The target is a bacterial protein containing a methyltransferase type 11 domain, and the binder is an antibody Fv, a pair of heavy-chain and light-chain variable domains. Every structure and binding outcome here is computed, and none comes from an assay.

Target sequence: MHIKVGGYFLFNIEHPTFTAGVNEDWIYDENGKPKYWPIDNYYYTGERETNFLGQRVIKQHHTLTQILNPLIKCGFQIEAIEEAMPSADMMGMPGMCHEMRRPMMLLVKVKKV

Starting antibody: VH: QVQLVQSGAEVRKPGASVKVSCKASGDIPYYYMISWVRQAPGQGLEWMGSISHYYGILAYAQKFQGRVTITADESTSTAYMELSSLRSEDTAIYYCARSGRGGIFILSWGKGTLVTVSS VL: DIQMTQSPSTLSASIGDRVTITCRASEGISSYLAWYQQKPGKAPKLLIYKASTLVSGAPSRFSGSGSGTDFTLTISSLQPDDFATYYCQQSYSSTATFGGGTKLEIK

This is the structural model for those sequences.
């Protein structure tokens, strides 16, 4: 990554609480309503096999420490972090309220110092 | 609460087609999939196909390939299943069903639509 | 398509019995197996998903176990409300398939 001193870099990644989600899915009640998002094995990082709508997906799980501290050690200053939530115009979509119950994406803005 | 409201019972002659609707309402995650499962009298459950409009997923059971058409109208939150070239063995209750995010397991079922095929 | 073999097809048992129903997949499905309960004249109802996760609010006497190809549904102490037909279903692939069902009857 070649960012000039004083330059900014903005990236997004799946949030560690999302990637630590058991099978990347909710716990459901008897009526099929999402009850809560279970997190387990947070410190066991690396590949996780998930099934998204019948498709096998291999994803990476990293802790916040693993995402952020290497940036600092490589001469970046963390300028902002955003645990992204649905925009106001998306909140009208059916079922979007559940996206307010856990973050899916982590946005990081850094500056080369 | 999620509710799946299906269209009413149908009677058809052999060789005809039938189209069953399924309207989803209530507290539904916007990333959902609708499956169609039928059950002939005294028989087990038989998966026919699934659709997720948002993700562009459409899958059919091999047994029904060429006879079944599954569609969705996102503006009305309604899925449709059309079965053509009907035979007497197609007499069954046809369920629509909503799947979870992690795998195609069924969280909630419609009440079913009886389709009777008789000469 | 992944074939699901369910056994027994019919099971007779008494109230208070411990019963076990088995389901075998023709290939590995990890833990992506669901169990449904269906009573006469009613739509099926989800009981267990991801092999062992009991839906919230379901009776604790129901449990599921297994991974890979071999799975079981256990009822620890059979109650009158449990006489029904039970289906397993692989939720691993996009071409979901069901087992043939197990009818649980009063002995």

The site on the target spans a largely looped stretch from Asn23 to Trp37, a segment from Glu49 to Arg56, and a methionine-rich region from Met93 to Met104, with Phe18 alongside. Numbering runs sequentially along each chain, without an antibody numbering scheme. Each candidate is compared with the parent sequence, the best design up to that point.

What verdict describes the predicted effect on binding of heavy-chain Asp27→Tyr with light-chain Tyr49→Trp and Val55→Trp?

Decline. In the parent, Asp27 hydrogen-bonds to target His98, Tyr49 to the backbone of target Tyr28, and Val55 rests against target Glu30. Three larger aromatic side chains may crowd these spots, but the candidate cannot be placed reliably on the target, so no single replacement can be blamed.

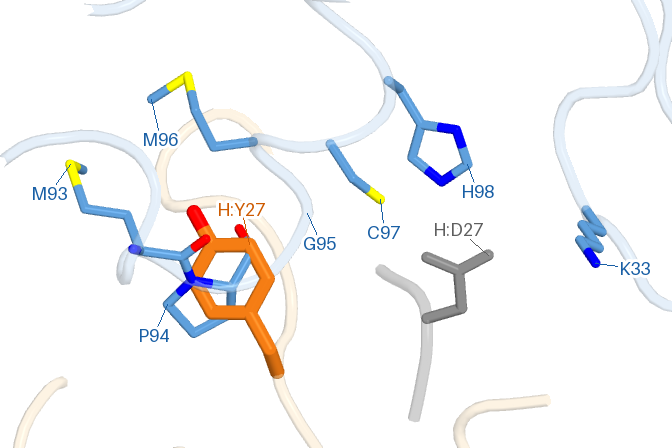
Heavy-chain Asp27→Tyr is laid onto the earlier pose near target Lys33 and Met93 through His98, with the old side chain gray, the new one orange and target residues blue. These views use one predicted model apiece and draw its polar contacts as dashes; a bond that most other predictions lack is treated as absent in the text.

Do heavy-chain Tyr55→Trp and Gly102→Phe with light-chain Val55→Thr cost us any predicted binding?

Yes, binding is lost. The parent's Tyr55 lies against target Phe52 and Leu53, its Gly102 backbone bonds to target Asp25, and its Val55 meets target Glu30. A phenyl ring may be hard to fit where glycine sat, though without a trustworthy pose that remains a guess.

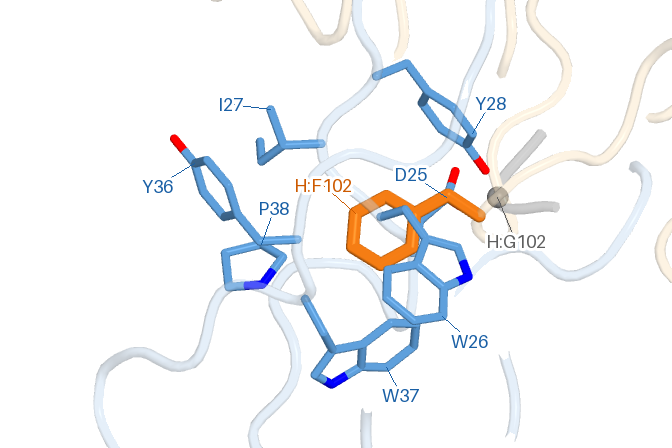
Heavy-chain Gly102→Phe is laid onto the earlier pose near target Asp25, Tyr28 and Trp37.

Where does heavy-chain Tyr30→Phe stand against the parent sequence in predicted binding?

Level with it, and the parent stays. This CDR-H1 tyrosine touches target Met93 and Met96 and makes a backbone hydrogen bond with target Pro94. Phenylalanine keeps Met96 and trades the others for target Glu99, suggesting that the hydroxyl is dispensable.

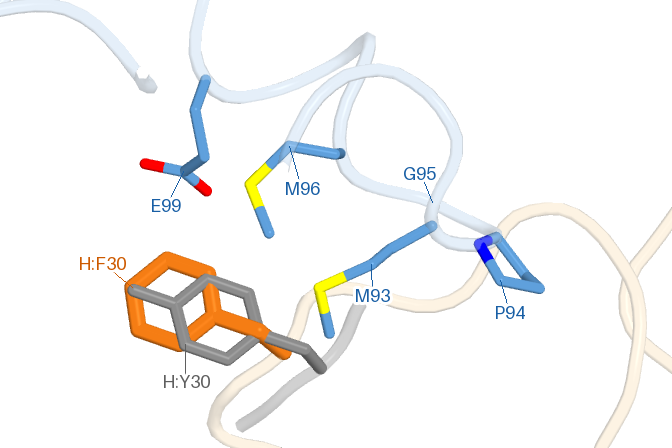
Heavy-chain Tyr30→Phe is shown with target Met93, Pro94, Met96 and Glu99.

Is predicted binding enhanced by heavy-chain Pro29→Gly, Tyr30→Phe and Gly102→Ser together?

Yes, enhanced, and all three enter the parent sequence. Gly29 gives up proline's contacts with target Pro34 and His98 but forms a backbone hydrogen bond with target Pro94, which Phe30 now only grazes. In CDR-H3, Ser102 bonds to target Asp25 through its side chain, and a hydroxyl is a natural partner for a carboxylate. Since Tyr30→Phe alone is neutral, the gain probably involves one or both of the others.

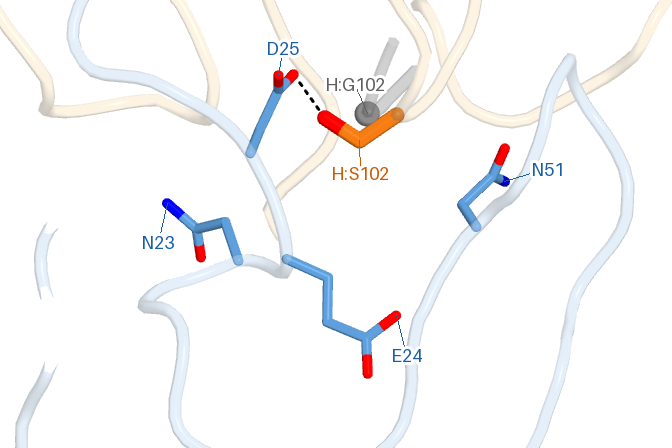
Heavy-chain Gly102→Ser is shown with target Asn23, Glu24, Asp25 and Asn51.

What is the predicted binding consequence of heavy-chain Phe30→Leu?

None, so phenylalanine stays. Its faint touch on target Pro94 gives way to no lasting contact, while a few contacts elsewhere come and go. An aromatic ring appears unnecessary here in this parent.

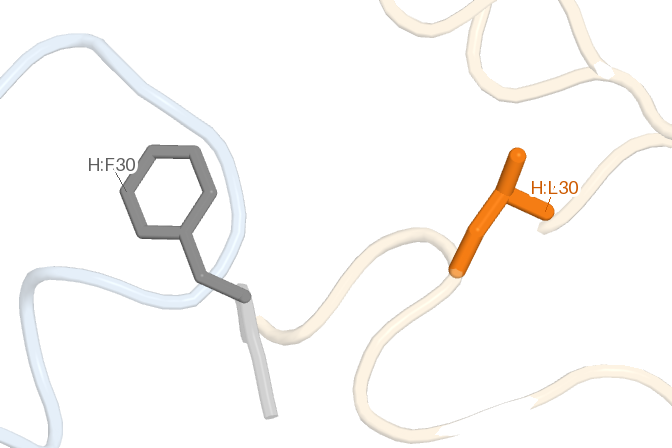
Heavy-chain Phe30→Leu is shown with the old binder laid onto the new pose and no target residue close enough to draw.

Does light-chain Ser56→Ile cost us anything in predicted binding?

No, it gains binding and is carried forward. This CDR-L2 position loses a hydrogen bond to target Lys35 but keeps its backbone bonds to target Tyr28 and Glu30, and now also reaches target Ile27. Neighboring light-chain Val55 picks up target Asp29. Burying two isoleucines against each other plausibly outweighs the lost polar bond.

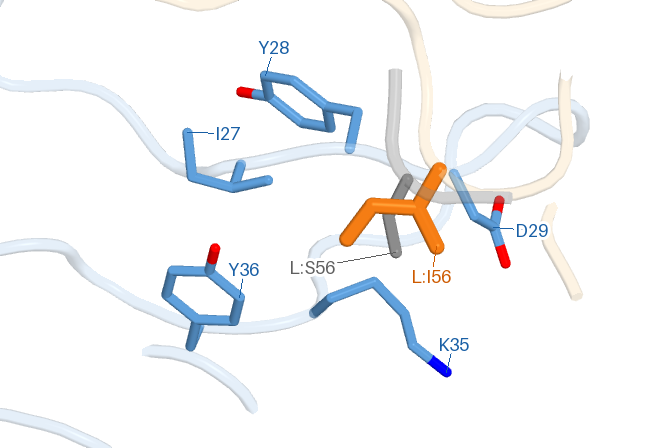
Light-chain Ser56→Ile is shown with target Ile27, Tyr28, Asp29 and Lys35.

Where does heavy-chain Ile28→Val place in predicted binding?

Far behind the parent sequence. In CDR-H1, Ile28 nestles against target Pro34, Gly95 and His98, whereas valine, one carbon shorter, only skims that area. CDR-H3 also rearranges its backbone bonds to target Asn51 and Leu53. Isoleucine's reach may help seat the wider interface.

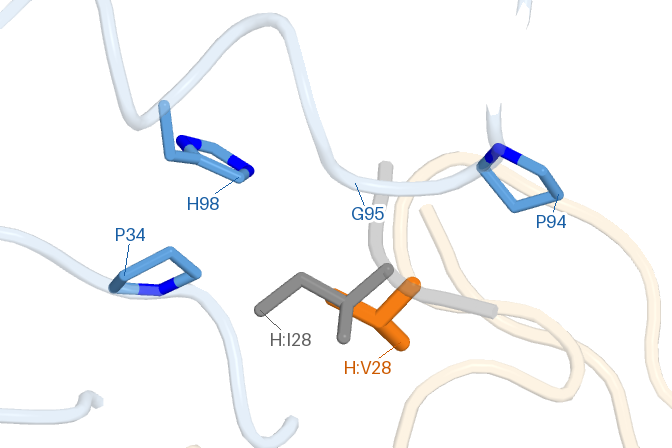
Heavy-chain Ile28→Val is shown with target Pro34, Pro94, Gly95 and His98.

Does heavy-chain Arg101→Met enhance predicted binding?

No, it diminishes it. This CDR-H3 arginine lies against target Phe18 and Phe52 while forming a salt bridge and a hydrogen bond with target Glu24. Methionine keeps the aromatic contacts and the backbone bond to target Leu53 but loses Glu24. Arginine's charged tip seems worth having despite the like charges of target Lys59 and Arg102 nearby.

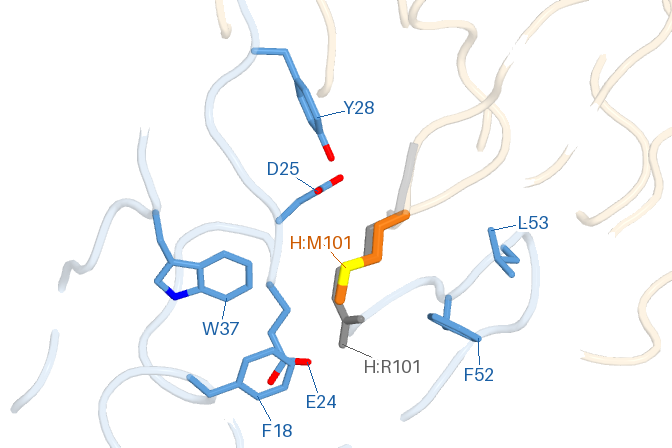
Heavy-chain Arg101→Met is shown with target Phe18, Glu24, Trp37, Phe52 and Leu53.

How would you briefly describe the predicted effect on binding of heavy-chain Tyr55→Ile, Arg101→Leu and Ser102→Arg?

A steep decline. These replacements remove the ring against target Phe52 and Leu53, the charge paired with target Glu24, and the hydroxyl bonded to target Asp25. No dependable pose emerges, so their shares of the loss are unknown.

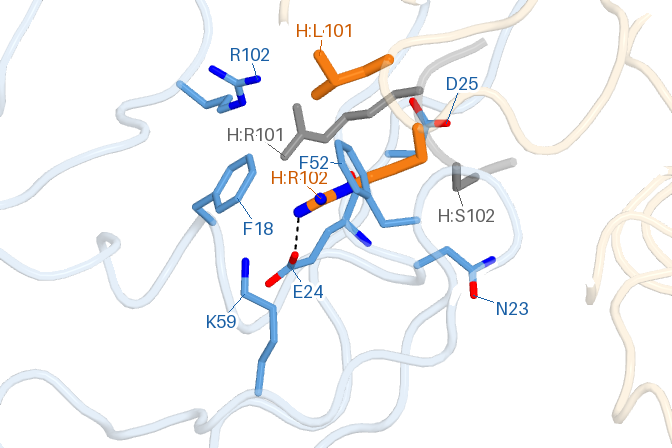
Heavy-chain Arg101→Leu and Ser102→Arg are shown with target Phe18, Glu24, Asp25, Phe52, Lys59 and Arg102.

Is there a predicted binding cost to heavy-chain Ile28→Asn?

Yes, binding is lost. Asparagine only brushes target Pro34, Gly95 and His98, where isoleucine sits snugly, and heavy-chain Gly103 loses its bonds to target Asn51. As with valine, the likely trouble is a poorer fit to this patch, although the polar amide is penalized less.

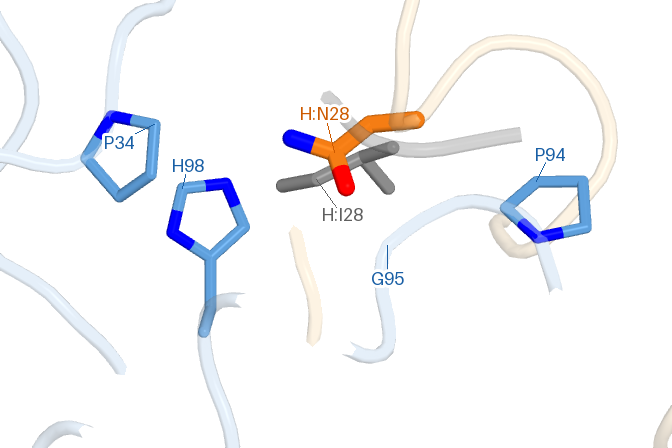
Heavy-chain Ile28→Asn is shown with target Pro34, Pro94, Gly95 and His98.

Where does heavy-chain Ser52→Thr stand in predicted binding?

Ahead, and it becomes the parent sequence. The CDR-H2 serine scarcely reaches target Leu53, while threonine sits against it, presumably through its added methyl group. Other shifts may contribute: heavy-chain Phe30 gains target Gly95 and Met96, and heavy-chain Tyr31 moves from Met96 to target Phe52. In exchange, heavy-chain Tyr55 leaves Phe52 and heavy-chain Ile57 leaves Leu53.

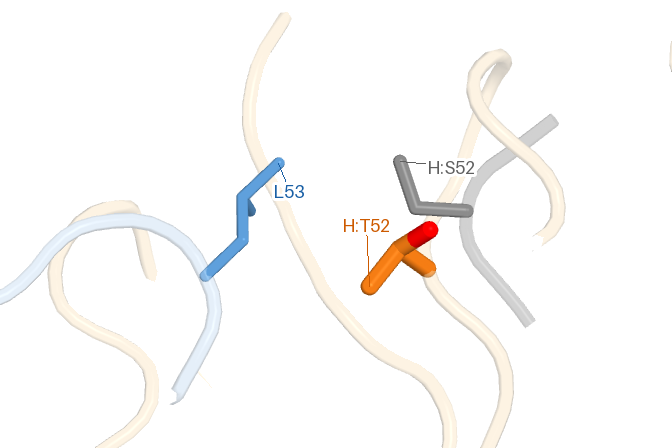
Heavy-chain Ser52→Thr is shown with target Leu53.

Is predicted binding enhanced by heavy-chain Ser102→Asn?

No, diminished. Both residues bond to target Asp25, touch target Asn51 and make backbone bonds with target Leu53 and Gly54. Farther off, heavy-chain Asp27 trades packing against target His98 for a salt bridge with target Lys33. These contacts do not clearly explain the decline.

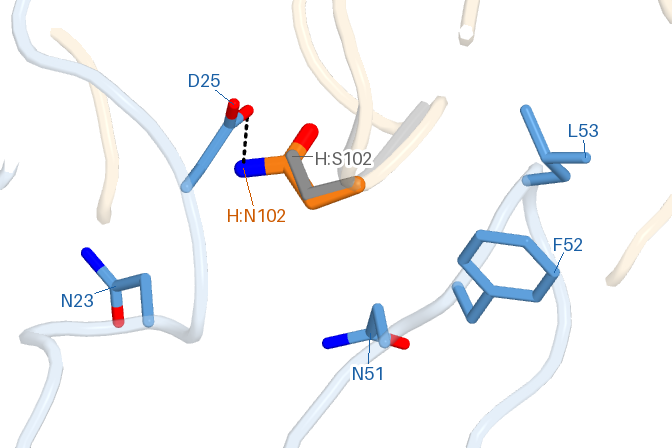
Heavy-chain Ser102→Asn is shown with target Asn23, Asp25, Asn51, Phe52 and Leu53.

What verdict sums up the predicted binding effect of heavy-chain Tyr32→Phe?

None, and tyrosine remains. Either ring only grazes target Leu53 from CDR-H1, so the hydroxyl seems to add little.

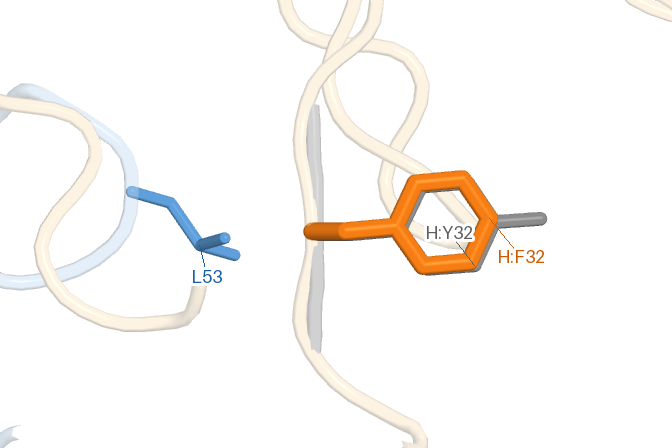
Heavy-chain Tyr32→Phe is shown with target Leu53.

Does heavy-chain Gly29→Phe cost us predicted binding?

Yes, a great deal. Glycine sits just within reach of target Pro34, Pro94, Gly95 and His98, but phenylalanine finds no stable contact. Heavy-chain Phe30 also loses target Gly95 and Met96, and heavy-chain Tyr31 swings back from target Phe52 to Met96. The loop may depend on glycine's small size or backbone freedom.

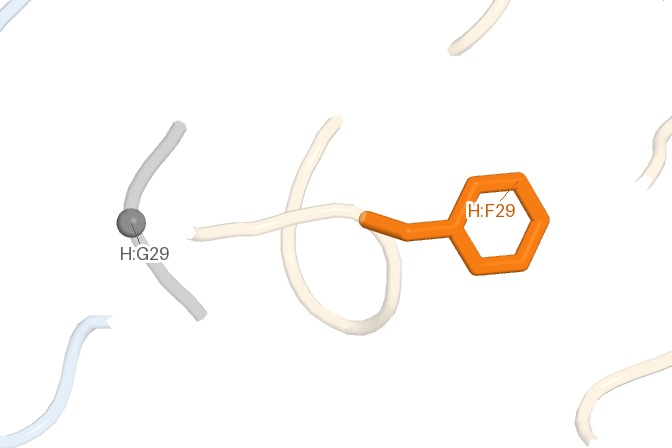
Heavy-chain Gly29→Phe is shown with the old binder laid onto the new pose and no target residue close enough to draw.

How does heavy-chain Arg101→Thr compare with the parent sequence in predicted binding?

It falls behind. In this parent, arginine touches target Phe18, Trp37 and Phe52 and bonds to the backbone of target Glu24. Threonine keeps Phe52 and the bonds made by its own backbone, and leans on target Asp25, but misses Phe18, Trp37 and Glu24. Together with methionine, this suggests that both length and a polar tip matter.

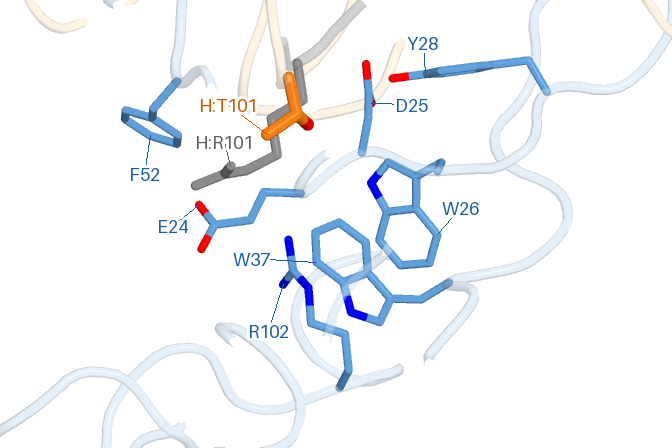
Heavy-chain Arg101→Thr is shown with target Glu24, Asp25, Tyr28, Trp37 and Phe52.

Does light-chain Ser93→Thr enhance predicted binding?

No, it is essentially unaltered, and serine stays. Neither residue makes a persistent target contact from this spot in CDR-L3, so the extra methyl apparently has nothing to meet.

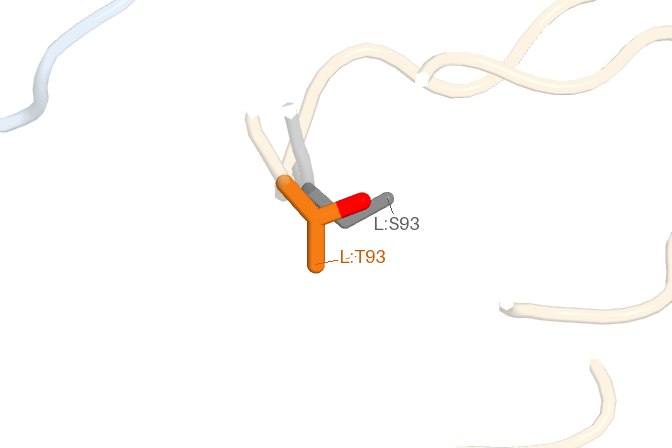
Light-chain Ser93→Thr is shown with no target residue close enough to draw.

What change in predicted binding follows heavy-chain Tyr55→His?

None, so the parent is kept. The CDR-H2 tyrosine rests on target Leu53, while histidine only skims it and target Phe52. With heavy-chain Met33 and Thr52 also beside Leu53, this contact may be expendable.

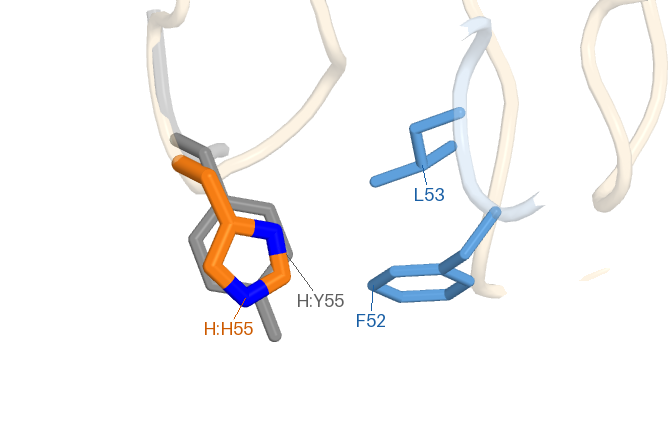
Heavy-chain Tyr55→His is shown with target Phe52 and Leu53.

Do heavy-chain Arg101→Asn and Leu107→Ser with light-chain Tyr32→Asn cost us predicted binding?

Yes, and the loss is large. Asn101 still bonds to the backbone of target Glu24 but misses target Phe18 and Trp37. Ser107 gives up leucine's contact with target Tyr28. Light-chain Asn32 barely reaches target Asn51, whereas tyrosine bonds to it and target Glu49 and lies against target Arg56. All three shorter side chains lose contacts, so the damage cannot be pinned on one.

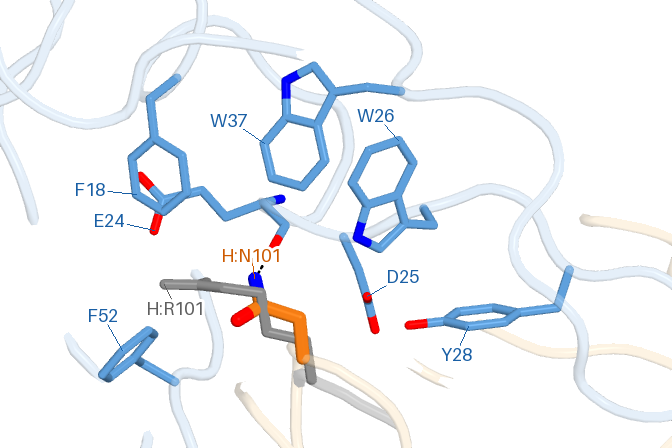
Heavy-chain Arg101→Asn is shown with target Phe18, Glu24, Asp25, Trp37 and Phe52.

The best design overall carries heavy-chain Pro29→Gly, Tyr30→Phe, Ser52→Thr and Gly102→Ser with light-chain Ser56→Ile. It is predicted to bind far better than the starting antibody, through a confidently modelled interface.

Final antibody: VH: QVQLVQSGAEVRKPGASVKVSCKASGDIGFYYMISWVRQAPGQGLEWMGSITHYYGILAYAQKFQGRVTITADESTSTAYMELSSLRSEDTAIYYCARSGRSGIFILSWGKGTLVTVSS VL: DIQMTQSPSTLSASIGDRVTITCRASEGISSYLAWYQQKPGKAPKLLIYKASTLVIGAPSRFSGSGSGTDFTLTISSLQPDDFATYYCQQSYSSTATFGGGTKLEIK

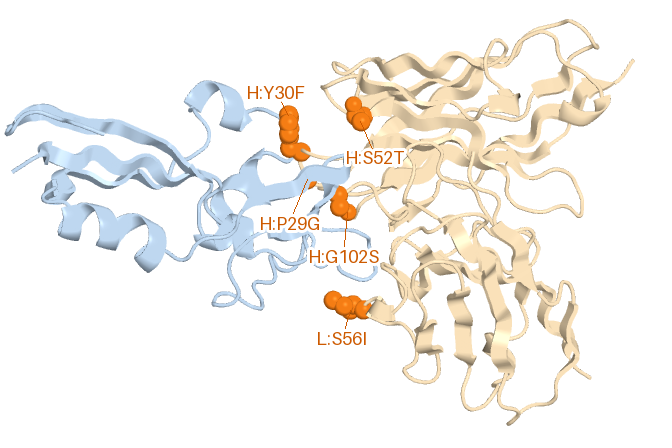
The whole final complex shows the target in pale blue, the binder in pale orange and the side chains that differ from the start as orange spheres.

What, then, does this target want from a binder?

In CDR-H3, the predictions favor arginine at heavy-chain 101, long enough to lie along target Phe18, Trp37 and Phe52 and polar enough to engage target Glu24. Beside it they favor serine at 102, bonded to target Asp25. They also reward modest nonpolar additions next to nonpolar target residues: threonine at heavy-chain 52 against Leu53, and isoleucine at light-chain 56 against Ile27.

In CDR-H1, they favor isoleucine at heavy-chain 28 and glycine at 29, perhaps for loop shape, since neither is a firm contact in the final model. That model also keeps heavy-chain Phe105 and Leu107 on target Tyr28, and light-chain Tyr32 on target Glu49, Asn51 and Arg56, though none is tested alone. Heavy-chain 30, 32 and 55 and light-chain 93 tolerate the modest changes tried singly.

The predictions argue against shortening heavy-chain Ile28, replacing Arg101 with a shorter or nonpolar residue, putting a bulky ring at 29, enlarging Ser102, or adding several large aromatic side chains at once.